Target, cytochrome c oxidase assembly factor 6 from Dothideomycetes: MGWLPAWGSTSEPERPSSTSDTANSDDYRPPGRQTRARCWDSRDVFNECLNRNNILDAIKDKDAADKACRKESDLFEKNCASSWVTYFKQRRVAEYEKEQMLKKQEAQTLASR

Starting design, a 74-residue minibinder: NYVEEFAKEAKEVMDNLILIFKLFKKKGDEKAIKAQVLLGEDVIDDLGPESEEEEKAYEKYKKEYLEELKKELQ

The site is mostly helical. One target stretch presents Ser83, Trp84, Tyr87, Gln90, Arg91 and Ala94 to the first two of the binder's three helices. Another presents Gly32, Arg33 and Arg36, chiefly to the loop after the binder's second helix. All structures and binding outcomes here are predictions, with no affinity measurements behind them.

The starting design is the first current lead. Substitutions always refer to the binder, as do residues not identified as the target's.

## Trial 1: Helix 1 and the loop

Y2L, E12D, N16M and G48V together improve predicted binding, and all are carried forward. Leu2 still packs against target Arg33, and the shorter Asp12 preserves the salt bridge to target Arg91. Met16 keeps asparagine's contacts with target Tyr87 and Arg91 and also reaches Glu95, while Val48, like glycine, only grazes target Arg36. The added packing may help, although Leu19 loosens from target Ala94 and Lys98, and Leu47 loses a backbone hydrogen bond to target Arg36.

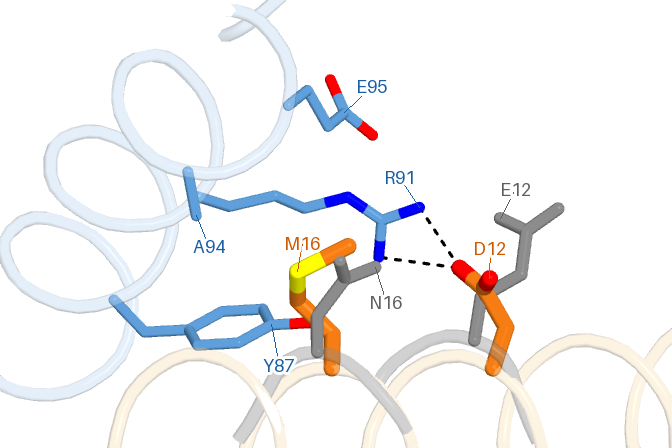
N16M and E12D beside target Tyr87, Arg91 and Glu95, with old side chains gray, new ones orange and target residues blue. In every panel, a dashed line is a polar contact in that particular model; the discussion ignores those that don't recur across predictions.

## Trial 2: Positions 24 and 43

With F24M and V43S, predicted binding is greatly reduced, and no reliable pose emerges. In the current lead, Phe24 rests against target Gln90, and Val43 against target Ser83, Trp84 and Tyr87. Small, polar serine probably covers that aromatic patch poorly, though F24M may also contribute.

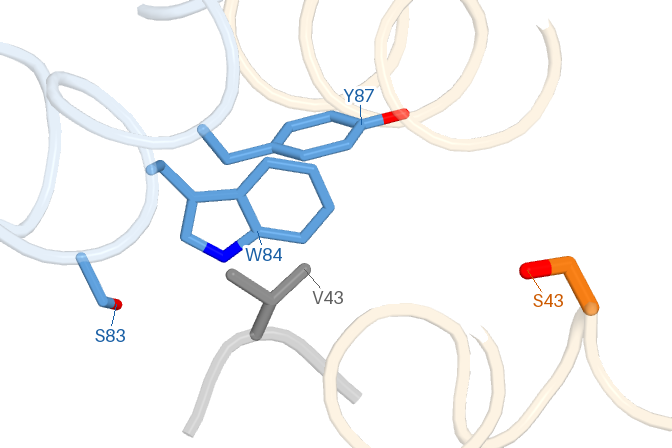
V43S laid onto the current lead's pose, near target Ser83, Trp84 and Tyr87.

## Trial 3: Helices 1 and 2

L2K, D12E, L23F and D46G leave predicted binding essentially unchanged, so the current lead stays. Lys2 packs against target Arg33 as leucine does. Glu12 makes no salt bridge to target Arg91, Phe23 trades packing on target Ala94 for a glancing touch of Glu97, and Gly46 gives up most contact with target Trp84. These contacts seem dispensable in this combination.

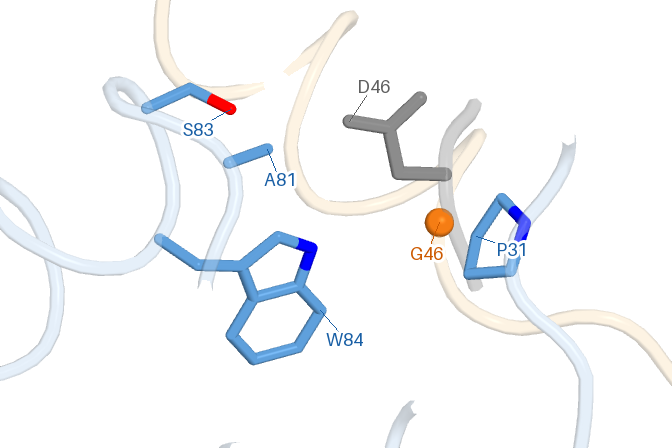
D46G near target Ser83 and Trp84.

## Trial 4: Positions 13, 46, 50 and 54

V13T, D46T, E50K and E54W sharply reduce predicted binding, leaving no dependable pose. Val13 and Asp46 both contact target Trp84 in the current lead, while Glu50 and Glu54 form salt bridges with target Arg33. Removing both negative charges and putting a lysine beside that arginine is a plausible cause.

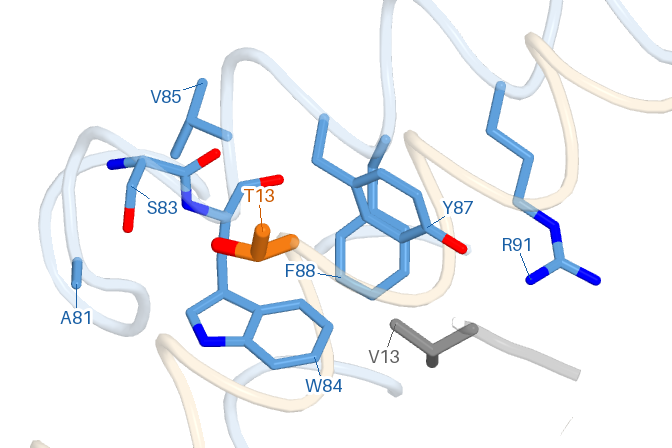
V13T laid onto the current lead's pose, near target Trp84 and Tyr87.

## Trial 5: Along helix 1

After L2N, E9R, D12T and L23V, predicted binding is much reduced and the binder cannot be placed with confidence. Threonine cannot reproduce Asp12's salt bridge to target Arg91. Arg9 replaces a glutamate that brushes target Trp40, and may be repelled by target Arg36. Packing by Leu2 on target Arg33 and Leu23 on target Ala94 is also at stake, so the cause is uncertain.

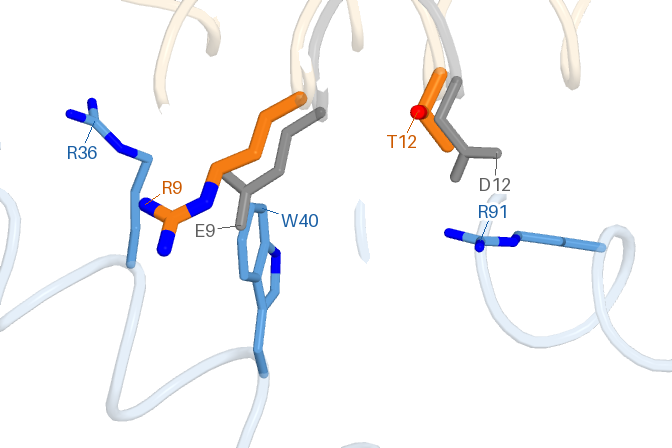
E9R and D12T with target Arg36, Trp40 and Arg91.

## Trial 6: The loop

The pair L47V and E50L reduces predicted binding severely, and no credible pose remains. Leu47 packs against target Trp84 in the current lead. Glu50 packs against target Arg33, pairs with its charge and hydrogen bonds to its backbone. A leucine side chain can supply neither polar interaction, which may explain the loss.

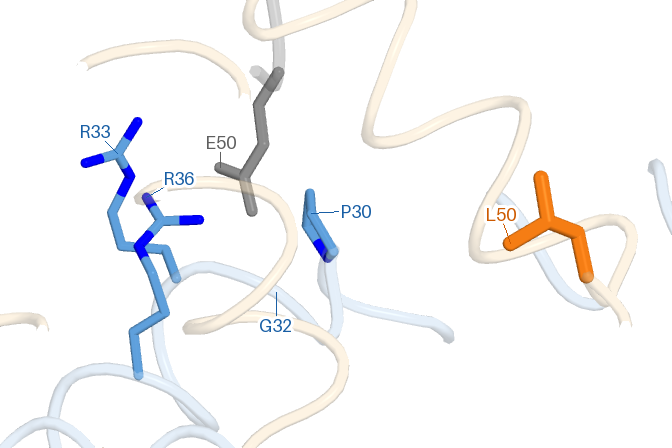
E50L laid onto the current lead's pose, near target Gly32, Arg33 and Arg36.

## Trial 7: The loop again

Predicted binding with L47I and E50Y is greatly reduced, again without a trustworthy pose. Isoleucine keeps the hydrophobic character of the residue facing target Trp84. Tyrosine can hydrogen bond, but lacks glutamate's charge for target Arg33, making position 50 the likelier source of trouble.

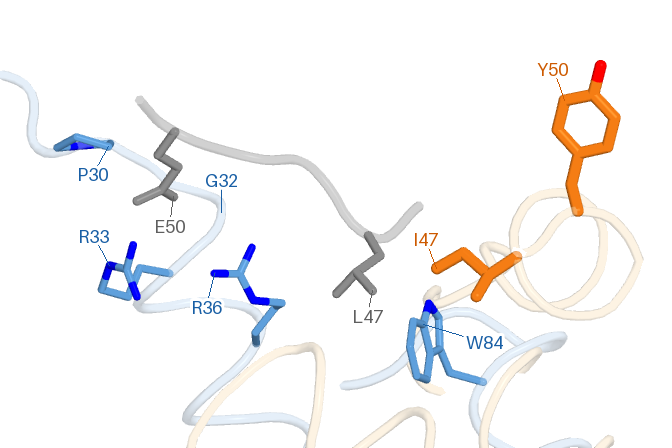
E50Y and L47I laid onto the current lead's pose, near target Arg33, Arg36 and Trp84.

## Trial 8: Positions 9 and 46

E9M with D46G improves predicted binding, and both enter the current lead. Where Glu9 only brushes target Trp40, Met9 packs against both Trp40 and Arg36; its flexible, nonpolar chain suits an indole ring and an arginine's hydrocarbon stem. Gly46 largely withdraws from target Trp84, while Val43 gains a backbone hydrogen bond to that tryptophan. Either substitution could contribute.

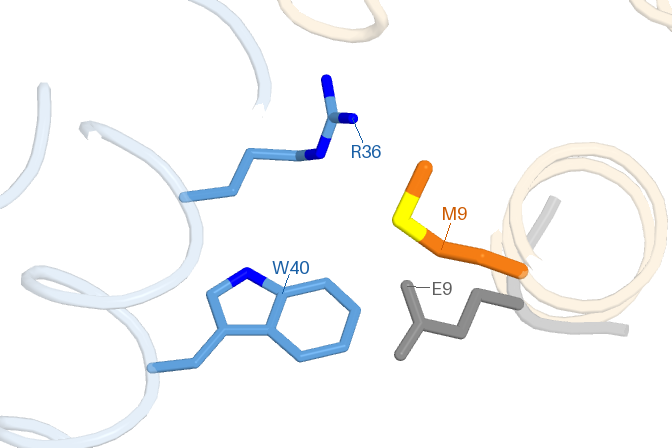
E9M beside target Arg36 and Trp40.

## Trial 9: Positions 12, 20, 36 and 39

D12E, I20E, Q36T and L39Q leave predicted binding greatly reduced. Glu12 retains the salt bridge to target Arg91. Glu20 still contacts target Tyr87 and Gln90, but swaps isoleucine's packing on Arg91 for a hydrogen bond to its backbone. Thr36 loses the hydrogen bond to target Gln90, and Gln39 keeps target Thr86 but loses Ser83. Polar groups at formerly hydrophobic contacts probably cost more to shield from water than they repay.

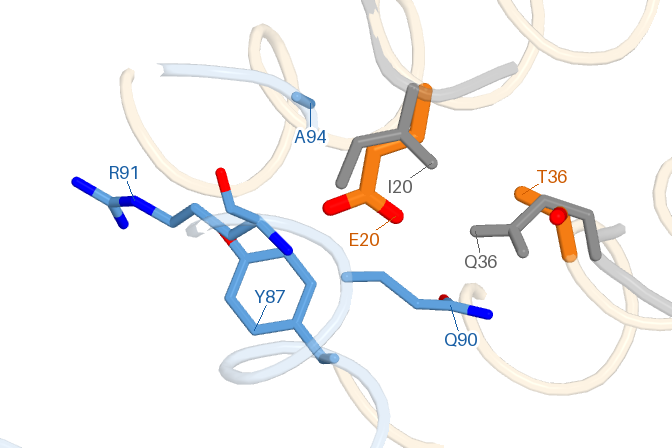
I20E and Q36T near target Tyr87, Gln90 and Arg91.

## Trial 10: Positions 2, 19, 24 and 47

Under L2F, L19I, F24Y and L47V, predicted binding is about the same, and none is kept. Phe2 maintains packing on target Arg33, and Tyr24 adds a hydrogen bond to target Gln90. Ile19 loses leucine's faint contacts, and Met16 leaves target Glu95. Val47 still packs against target Trp84, and its tolerance here points toward E50L as the problem in trial 6.

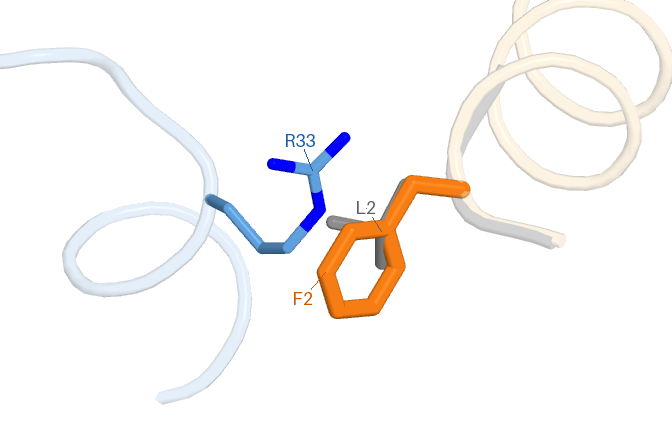
L2F beside target Arg33, with the old binder laid onto the new pose.

## Trial 11: Positions 9, 17, 47 and 48

M9W, L17W, L47M and V48Y greatly reduce predicted binding. Trp9 adds target Trp84 to methionine's contacts, and Trp17 stays on target Tyr87. Met47 keeps target Trp84 and gains a backbone hydrogen bond to Arg36, while Tyr48 reaches target Pro30 and Pro31. Yet the pose shifts, suggesting that the added bulk spoils the fit despite the new contacts.

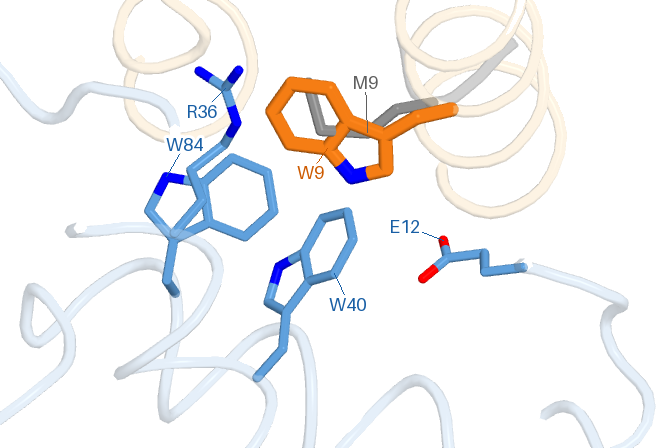
M9W near target Arg36, Trp40 and Trp84.

## Trial 12: Positions 20, 36, 39 and 54

The combination I20E, Q36Y, L39H and E54Y reduces predicted binding drastically and yields no convincing pose. It replaces Ile20 on target Tyr87, Gln36 on target Gln90, Leu39 on target Ser83 and Thr86, and Glu54 on target Arg33. The first three positions also change in trial 9, so they probably matter as a group.

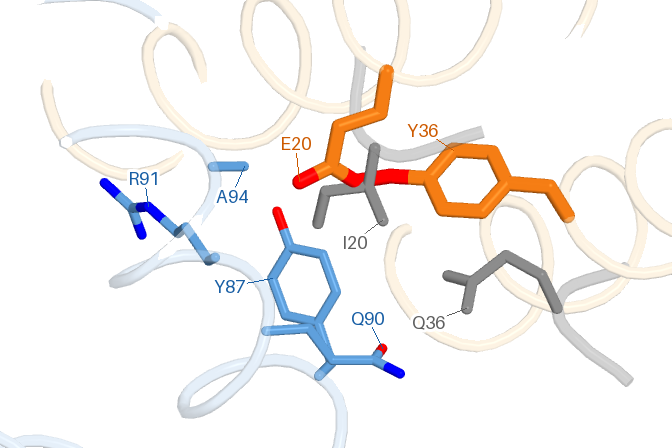
I20E and Q36Y with target Tyr87, Gln90 and Arg91.

## Trial 13: Helices 1 and 3

With V13T, M16T, L19Y and Y61L, predicted binding is improved, and this variant becomes the current lead. Threonine, shaped like valine, preserves position 13's packing on target Trp84 and Tyr87, so V13T probably does not explain trial 4. Thr16 keeps target Tyr87 and Arg91 but not Glu95. Tyr19 packs on target Ala94, which Leu19 only grazes, as Leu23 loosens from it. Position 61 has no steady target contact before or after. The contacts single out no cause for the gain.

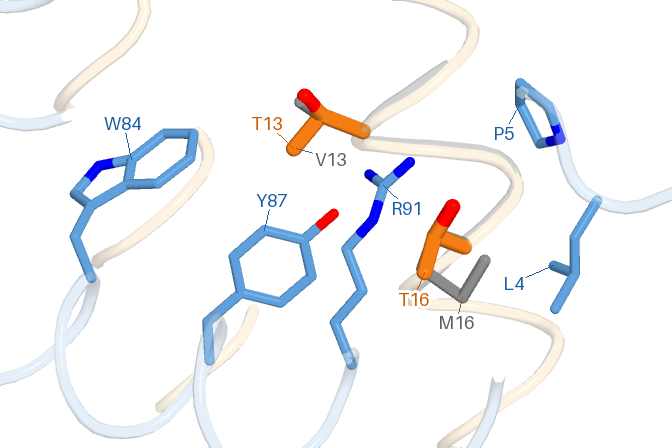
M16T and V13T near target Trp84, Tyr87 and Arg91, with the old binder laid onto the new pose.

## Trial 14: Positions 2, 5, 19 and 47

L2M, E5D, Y19Q and L47Q sharply reduce predicted binding. Met2 stays on target Arg33, and position 5 still lacks steady contact. Gln19 replaces packing on target Ala94 with a hydrogen bond to its backbone, and Gln47 only skims target Trp84. The pose shifts, and target Arg36 loses Met9's packing and a backbone hydrogen bond from Val48. Glutamine seems a poor replacement at one or both hydrophobic contacts.

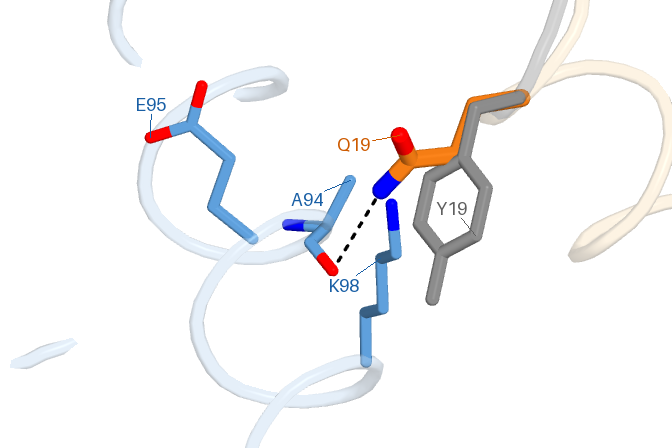
Y19Q near target Ala94, with the old binder laid onto the new pose.

## Trial 15: Positions 18 and 42

I18F and D42E leave predicted binding practically unchanged and are not adopted. Neither residue at position 18 makes steady target contact. The longer Glu42 packs against target Ser83, which Asp42 only brushes, but this brings no evident benefit.

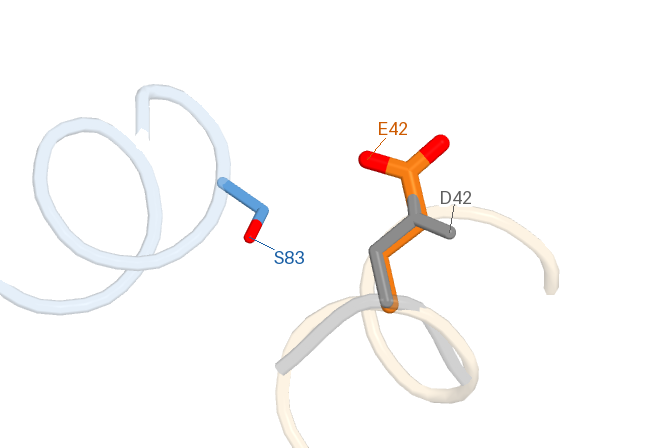
D42E beside target Ser83.

## Trial 16: Positions 8, 12, 15 and 47

Predicted binding after K8R, D12E, D15N and L47K is much reduced, with no reliable pose. Lys8 and Asp15 have no steady target contacts to lose, and D12E, which keeps the charge facing target Arg91, is tolerated in trial 3. Suspicion falls on Lys47, which puts a positive charge where leucine packs against target Trp84, near target Arg36.

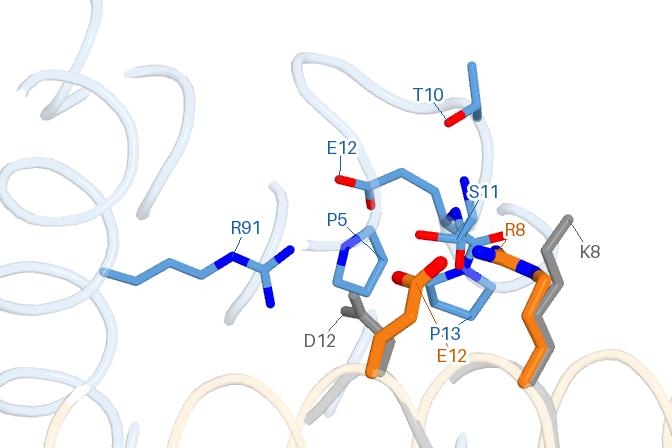
D12E and K8R laid onto the current lead's pose, with target Pro5, Glu12 and Arg91.

## Trial 17: Positions 16 and 50

T16L with E50T greatly reduces predicted binding. Leu16 retains threonine's contacts with target Tyr87 and Arg91. Thr50 hydrogen bonds to target Arg33 but lacks glutamate's salt bridge and packing. Asp42 gains target Ser83, but Phe6 leaves target Arg36, Thr13 leaves target Trp84, and Asp12 loses its salt bridge. A neutral hydrogen bond appears insufficient at position 50, though Leu16 may share responsibility.

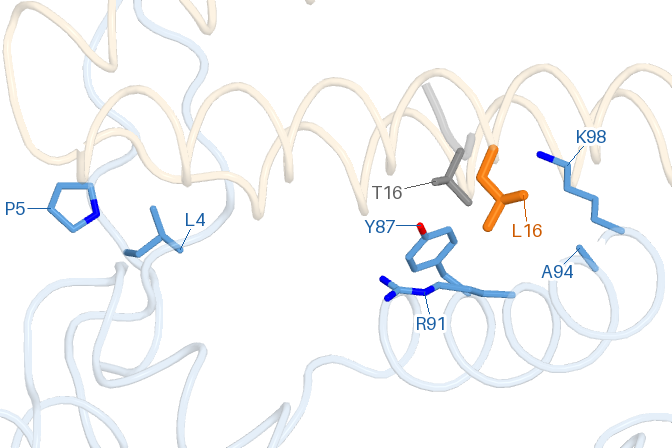
T16L near target Tyr87 and Arg91.

## Trial 18: Positions 2 and 48

L2F and V48Y leave predicted binding about level, and the current lead stands. Phe2 packs on target Arg33 as leucine does. Tyr48 moves its packing from target Gly32 to Pro31 and keeps the backbone hydrogen bond to target Arg36. Both positions seem to have room for an aromatic ring, so V48Y alone is unlikely to explain trial 11.

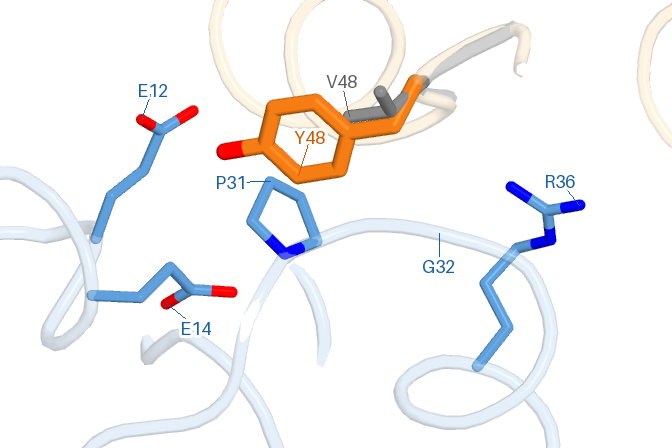
V48Y near target Pro31, Gly32 and Arg36, with the old binder laid onto the new pose.

## Trial 19: Positions 5 and 23

With E5K and L23Y, predicted binding is reduced. Position 5 has no steady target contact with either charge, Tyr23 loses leucine's light touch on target Ala94, and Asp42 gains packing on target Ser83. These small differences do not explain the decline.

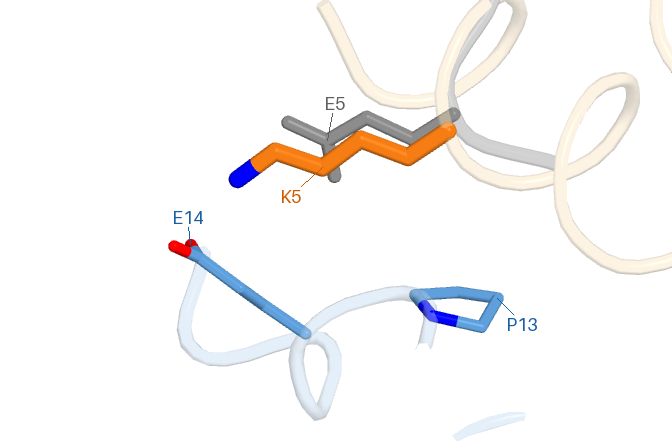
E5K with target Pro13 and Glu14.

## What the predictions favor

The best design is that of trial 13, with a confidently modelled interface and predicted binding greatly improved over the start. It carries Y2L, E9M, E12D, V13T, N16T, L19Y, D46G, G48V and Y61L.

Final sequence: NLVEEFAKMAKDTMDTLIYIFKLFKKKGDEKAIKAQVLLGEDVIDGLVPESEEEEKAYEKLKKEYLEELKKELQ

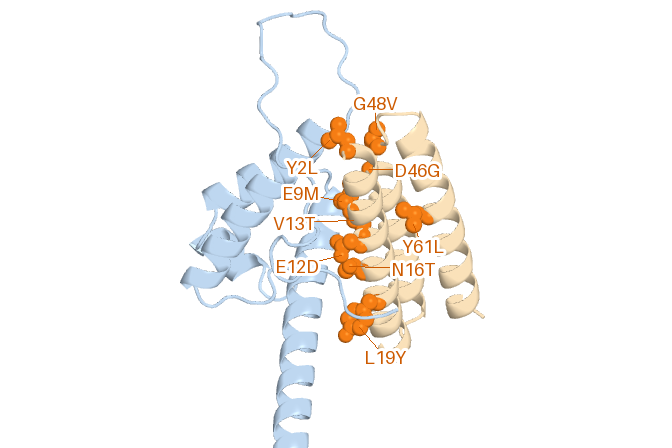
The final complex, with the target pale blue, the binder pale orange and side chains that differ from the start as orange spheres.

The predictions favor compact, uncharged side chains over target Trp84 and Tyr87: threonines at 13 and 16, with hydrophobic Leu17, Ile20, Val43 and Leu47. Leu39 extends this surface to target Ser83 and Thr86, Tyr19 covers target Ala94, and Phe6 and Met9 pack against target Arg36.

Around this packing, they favor negative charges facing the target's arginines, with Glu50 and Glu54 at Arg33 and Asp12 at Arg91, and Gln36 as a hydrogen bond partner for target Gln90. Glu50 has the strongest support, since every variant replacing it has much weaker predicted binding. Positions 2 and 48 are more permissive.

They disfavor losing the charge at 50, placing polar or charged residues at 20, 39, 43 or 47, and crowding 9 and 17 with tryptophans. Because every trial combines substitutions, these preferences are inferences from groups of changes.